Student: What surface of the target does this nanobody cover?

Tutor: It covers a patch of loops and neighboring helices on thiamine-phosphate synthase from Enterobacterales, where charged side chains mix with a few hydrophobic ones. Every structure and binding effect we discuss is computed, not measured.

Student: Here is the target: MALLTFPATEQRLGLYPVVDSVEWIEHLLKAGVRTIQLRIKDLPEQAVESDIAHAIALGRHYQARLFINDYWQLAIKHCAYGVHLGQEDLDIARSSSDQQRAASSRTFHT

And here is the starting nanobody: EVQLVESGGGVVQPGGSLRLSCVASRITSSSHIMAWYRQTPGNQRDWLATIRRDGTENYADSVKGRFTVSRDNAKNTVYLQMNSLRPEDTALYYCRDGGNDYWGQGTLVTVSS

Predicted starting complex, target first:
């Protein structure tokens, strides 16, 4: 059996907001929401890293399940709760499985 | 339907300056992150700069020091000030909202000697 570094999330997440800004994440967390996805599309990592890091820190502070869409390398670097990846990205992320921090993140395949 | 409309392109001499604008013209969902790209025929779009709602800027090495991104959140408008233009800056320039997959028509910049 092949070793997986990004296991599929084991629990049902239900409906949760998908947002593109840290400002919205903070509003939702203060309102009591505890499952959120940050989704920023098609920008280079250098342009989004500070937002991703900030979102992850907020999620940790509120003990929330905050998922990072697509940017799995930054999610691992900043110790995110989890990532949301499509199948193509998931295949790429699994082929890079030498990254031990993948076990601290959860993957939800859509 | 959300549209991003780039404007301000034109013909300019090497060493010259241009200011590009990008405005959401139909429905405003002012994105947290806005970006500028450029594209020459037959090539991929190259990222140039981003600006966040709070004004924080990031630049590609190729334009750092020559290009400045800014935004006016009240007008849902993003600007790209291009200085010290070179012939290799000739391209179709696009803005992009990082929260969606929409690309505008672009605005053409020609730097000719």
């Amino acid at each position: 059996m092949a070793l997986l570094t990004f296991p599929a999330t084991e629990q049902r997440l239900g409906l949760y907001p998908v947002v593109d800004s840290v400002e919205w994440i903070e509003h939702l967390l203060k309102a009591g929401v505890r499952t959120i996805q940050l989704r920023i599309k098609d920008l280079p990592e250098q342009a989004v890293e500070s937002d991703i890091a900030h979102a992850i820190a907020l999620g940790r502070h509120y003990q929330a399940r905050l998922f990072i869409n697509d940017y799995w390398q930054l999610a691992i670097k900043h110790c995110a709760y989890g990532v949301h990846l499509g199948q193509e990205d998931l295949d790429i992320a699994r082929s890079s499985s030498d990254q031990q921090r993948a076990a601290s993140s959860r993957t939800f395949h859509t | 339907e959300v549209q991003l409309v780039e404007s301000g392109g034109g013909v300019v001499q090497p060493g010259g300056s241009l200011r590009l604008s990008c405005v959401a013209s139909r429905i405003t969902s002012s994105s947290h992150i806005m970006a500028w790209y450029r594209q020459t025929p037959g090539n991929q779009r190259d990222w140039l700069a981003t600006i966040r709602r709070d004004g924080t800027e990031n630049y590609a090495d190729s334009v750092k020091g020559r290009f400045t991104v800014s935004r006016d959140n009240a007008k849902n408008t993003v600007y790209l000030q291009m200085n010290s233009l070179r012939p290799e800056d000739t391209a179709l320039y696009y803005c992009r909202d990082g929260g969606n997959d929409y690309w505008g028509q672009g605005t053409l910049v020609t730097v000719s000697s």

I number each chain sequentially, without an antibody scheme. What does N58V/G99L, in the binder's CDR2 and CDR3, do?

Tutor: It is expected to hurt. Neither the start nor this variant can be placed reliably on the target, so contacts cannot explain why. The start remains the parent sequence, our best design so far.

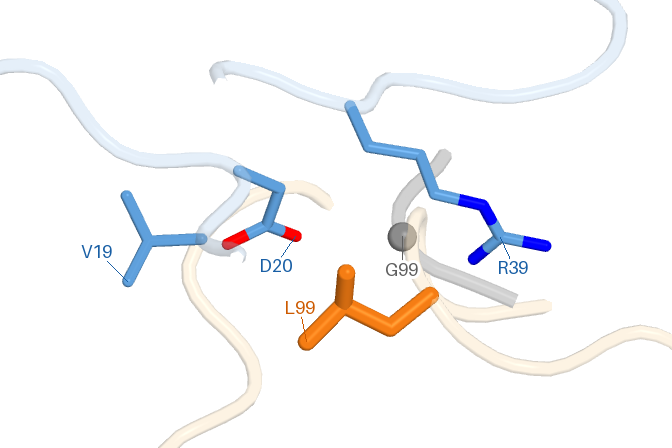
G99L near target V19, D20 and R39, with the old side chain gray, the new one orange and target residues blue. Dashes in these pictures mark polar contacts in a single prediction; some don't hold up in repeat predictions, and the text doesn't count them.

Student: What about S31L/R96P, in CDR1 and CDR3?

Tutor: This pair is also predicted to be harmful. The binder's placement stays uncertain, and neither edit can be singled out.

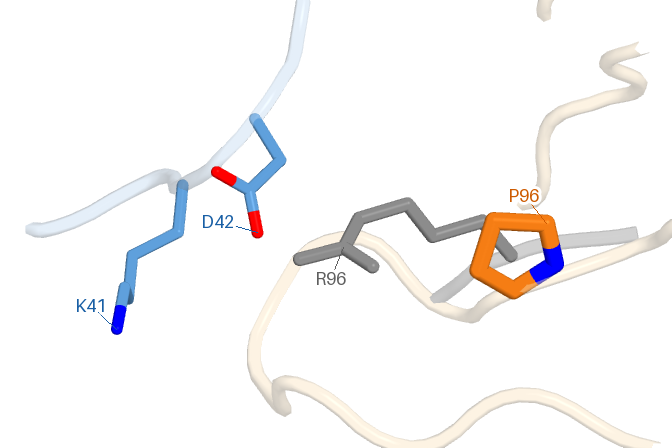
R96P near target K41 and D42.

Student: And D54S/R96K, in CDR2 and CDR3?

Tutor: That is predicted to boost binding greatly, and it becomes the parent sequence. A defined interface appears, with binder K96 lying against target D42 in a salt bridge. S54 makes no consistent contact, though removing an acid may suit this rather acidic patch. The two edits share the credit.

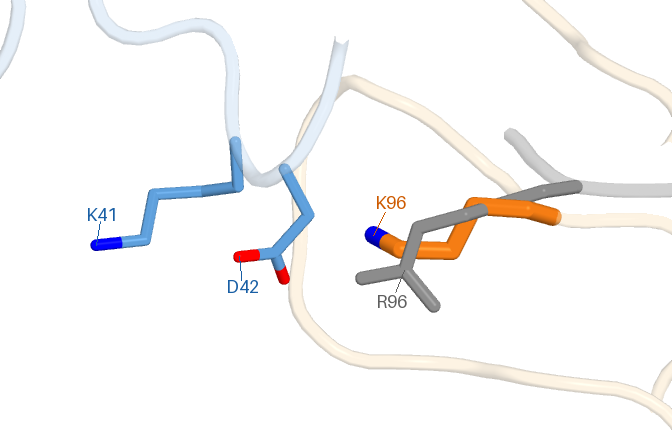
R96K with target K41 and D42.

Student: How does S30E/S31I fare in CDR1?

Tutor: It is predicted to bind more weakly. Both serines graze target D20, whereas their replacements keep no regular contact, and binder K96 loses its salt bridge. Repulsion between the new glutamate and target D20 may contribute.

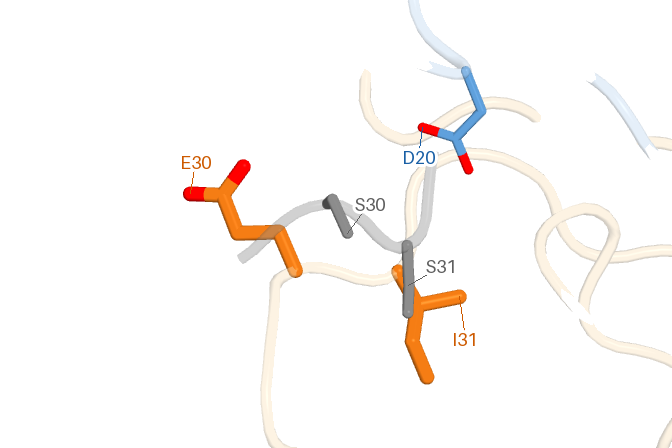
S30E/S31I near target D20.

Student: What happens with T50V in CDR2?

Tutor: This edit is expected to help, so it carries forward. Both residues only brush target L43 and A47. Valine replaces threonine's hydroxyl with a methyl, which plausibly suits those nonpolar neighbors better at much the same size.

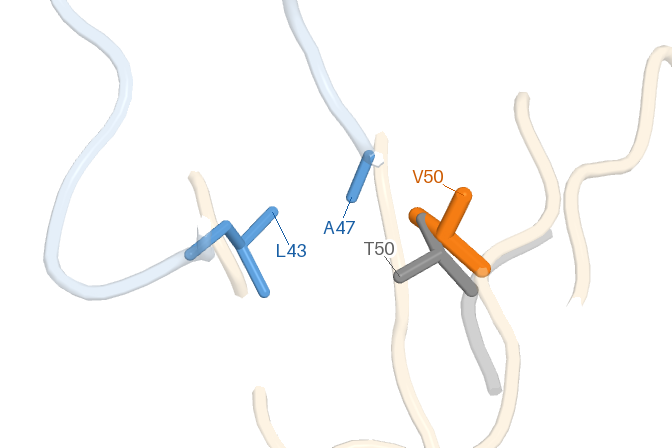
T50V with target L43 and A47.

Student: And G99S in CDR3?

Tutor: It is predicted to diminish binding. The glycine's backbone hydrogen-bonds to target R39, while serine merely skims target D20, R39 and K41. The bridge from binder K96 to target D42 also disappears, suggesting that the loop shifts.

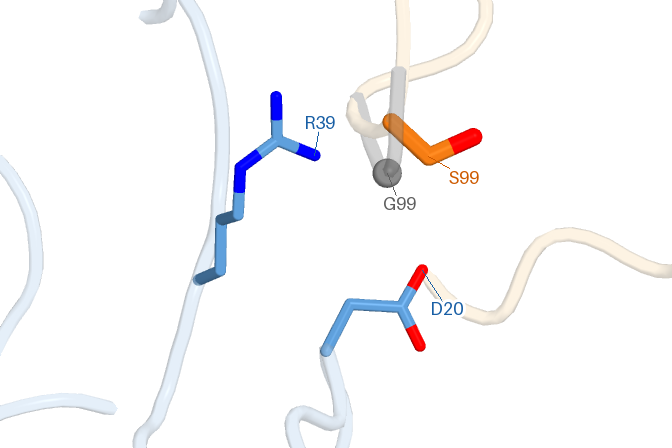
G99S with target D20 and R39.

Student: What does S54Y/G99P do?

Tutor: It is expected to hurt badly. In the parent sequence, S54 lightly touches target E23 and G99 bonds to target R39, but the variant has no dependable placement. Proline lacks a backbone NH and restricts the loop, a plausible cause, although the tyrosine could also matter.

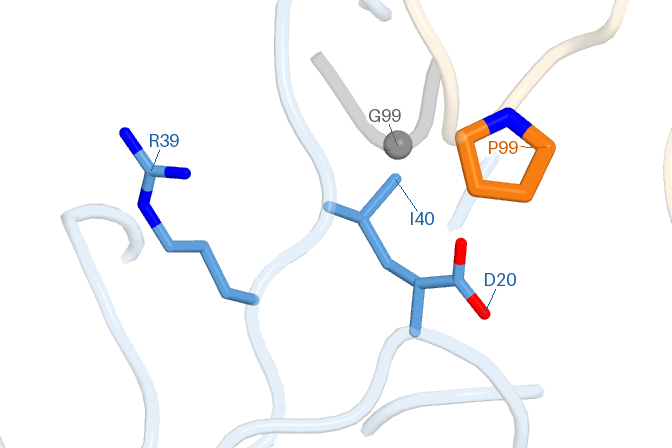
G99P near target D20, R39 and I40.

Student: How about G98M, next door in CDR3?

Tutor: The variant is predicted to bind far more weakly. Binder G98 makes a backbone-to-backbone hydrogen bond with target K41, and with methionine the complex becomes uncertain. Such a close approach probably needs glycine's small size or flexibility.

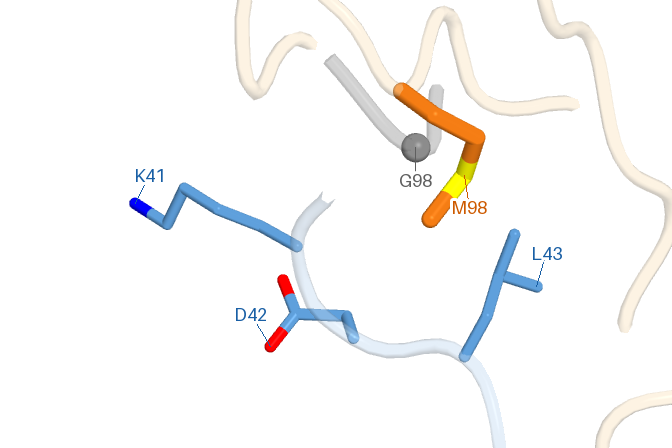
G98M near target K41, D42 and L43.

Student: What is the result of N58T/G99S?

Tutor: It is predicted to be harmless, with no clear gain, so the parent sequence stays. T58 brushes target Q46 as well as A47, which N58 already grazes. S99 keeps the backbone bond to target R39 and hydrogen-bonds to target D20. Binder K96 trades its salt bridge for a bond to target K41's backbone, and binder D97 no longer sits close to the like-charged target D20. Gains and losses may cancel.

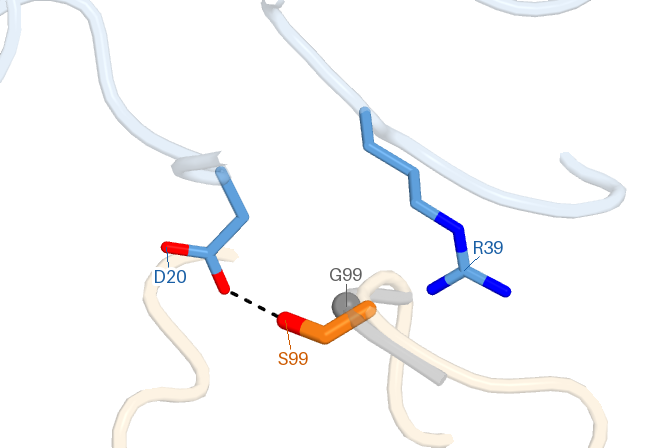
G99S with target D20 and R39.

Student: And S30Y in CDR1?

Tutor: That edit is predicted to be harmful. In the current parent sequence, S30 hydrogen-bonds to target D20, which tyrosine hardly reaches. The bulky ring probably cannot put its hydroxyl in the same place.

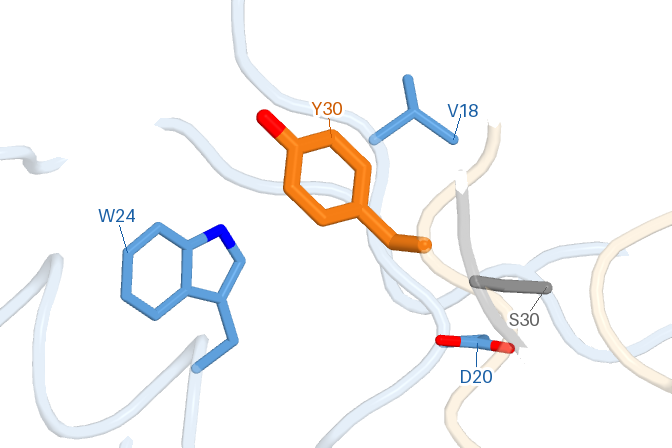
S30Y near target V18, D20 and W24.

Student: What about S30H/I33M, both in CDR1?

Tutor: Binding is expected to stay about the same, and the pair is not kept. H30 loses the hydrogen bond to target D20, but M33 gains one through its backbone and, like isoleucine, rests against target I40 and L43. Nearby packing rearranges: binder W47 and V50 settle against target L43 and binder N58 against target A47, while binder Y37 leaves target L43 and binder W47 leaves target Q46.

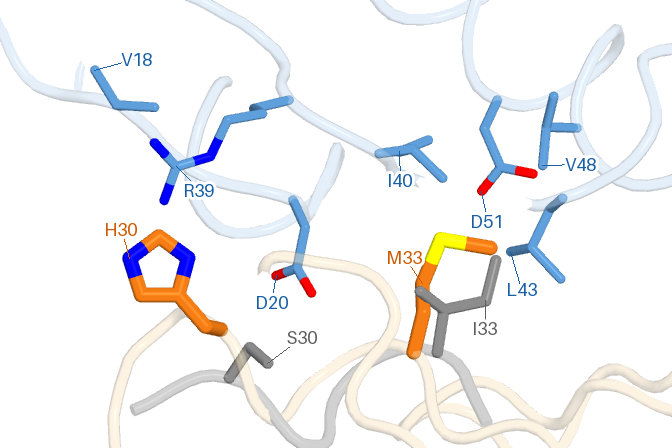
S30H/I33M near target D20, I40 and L43.

Student: How does R52N do in CDR2?

Tutor: It is predicted to diminish binding sharply. Binder R52 forms a salt bridge with target D51 and hydrogen-bonds to target A47's backbone. Asparagine still touches and hydrogen-bonds to D51, and binder N58 gains a bond to target Q46's backbone, but neither appears to replace arginine's charge and reach.

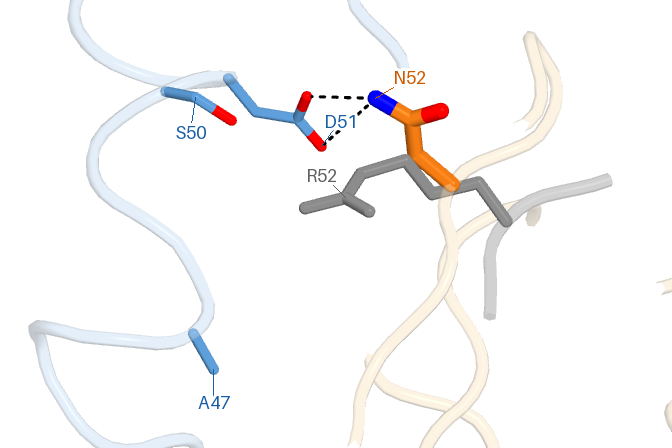
R52N with target A47, S50 and D51.

Student: And E57S/K96R, in CDR2 and CDR3?

Tutor: This variant is predicted to bind more tightly and becomes the parent sequence. Arginine keeps lysine's salt bridge with target D42 and adds hydrogen bonds to the backbone of target K41 and D42, as its broad guanidinium group allows. Binder D101 also comes to rest against target K41. Position 57 has no lasting contact either way, though losing its negative charge could contribute.

Student: So position 96 returns to its starting residue?

Tutor: Yes. Arginine is compatible with this interface, so the earlier predicted gain from D54S/R96K may owe much to D54S, but neither edit is tested alone.

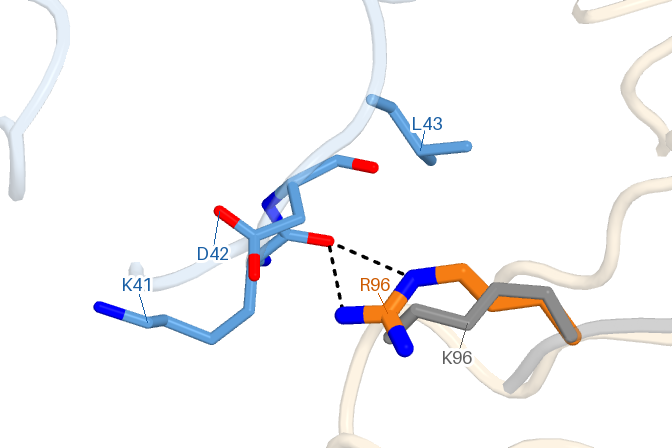
K96R with target K41, D42 and L43.

Student: What does H32N do in CDR1?

Tutor: It is expected to help, and it joins the parent sequence. Asparagine preserves histidine's packing against target D20 and S21 and adds a hydrogen bond to D20's backbone. That bond seems to outweigh the lost contact between binder Y37 and target L43.

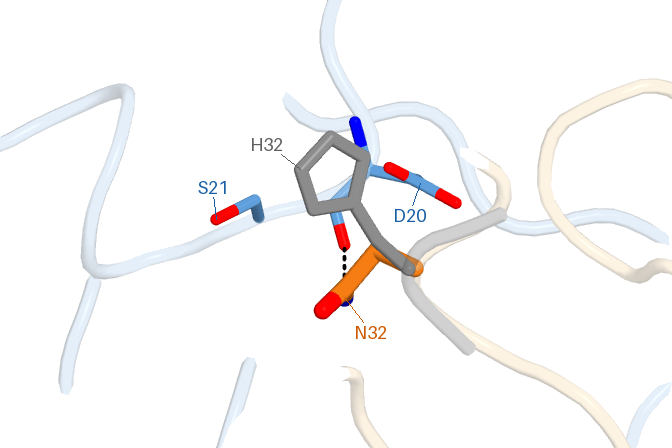
H32N with target D20 and S21.

Student: And D101Y in CDR3?

Tutor: It is predicted to diminish binding. Tyrosine stays against target K41, adds a hydrogen bond to it and removes a negative charge near target D42, while binder Y37 regains target L43. However, binder I33 loses its backbone bond to target D20 and its packing with target D20 and I40. The local gain apparently comes at CDR1's expense.

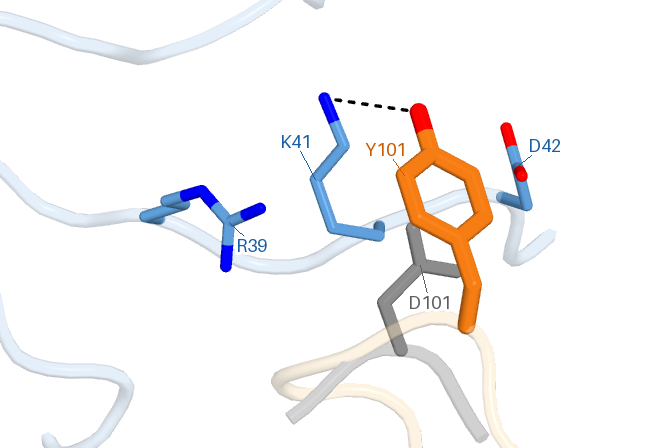
D101Y with target R39, K41 and D42.

Student: What about N32S/G99S?

Tutor: That pair is expected to hurt a great deal. S32 hydrogen-bonds to target D20 but lacks asparagine's backbone-directed bond and its packing with target D20 and S21. S99 retains the bond to target R39. Binder R96 now leans on target D42 but loses the bond to its backbone, and binder D101 leaves target K41, although binder Y37 touches target L43 again. Either edit could be responsible.

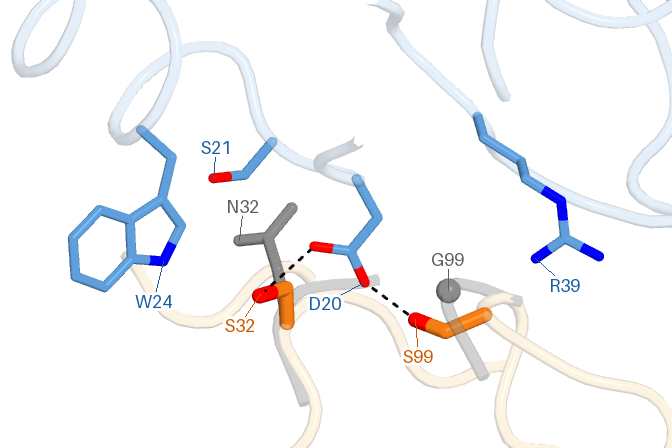
N32S/G99S near target D20, S21, W24 and R39.

Student: Which design comes out best overall?

Tutor: The one carrying H32N/T50V/D54S/E57S, which has a confidently modelled interface and is predicted to bind far more tightly than the start: EVQLVESGGGVVQPGGSLRLSCVASRITSSSNIMAWYRQTPGNQRDWLAVIRRSGTSNYADSVKGRFTVSRDNAKNTVYLQMNSLRPEDTALYYCRDGGNDYWGQGTLVTVSS

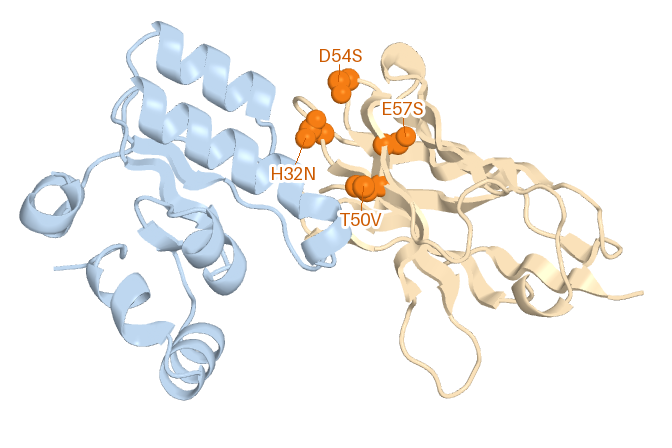
The whole final complex, with the target pale blue, the binder pale orange and side chains that differ from the start as orange spheres.

Student: What does this target want from a binder?

Tutor: The predictions favor positive side chains facing its acids: binder R52 at target D51, and R96 at target D42, where lysine also serves. They favor glycine at binder 98 and 99, whose backbones bond to target K41 and R39. Serine at 99 breaks even only alongside N58T.

Near target D20, they favor compact polar residues, asparagine at binder 32 and serine at 30. Hydrophobic I33 and V50 cover the patch of target I40, L43 and A47. Framework W47 lies across target P44, Q46 and A47, while binder Y37 and N58 bond to the backbone of target D42 and Q46.

The predictions argue against bulk at binder 98, tyrosine at 30 or 101, and trading R52 for asparagine. More tentatively, since those edits come in pairs, they discourage proline in CDR3 and acids at binder 30, 54 and 57.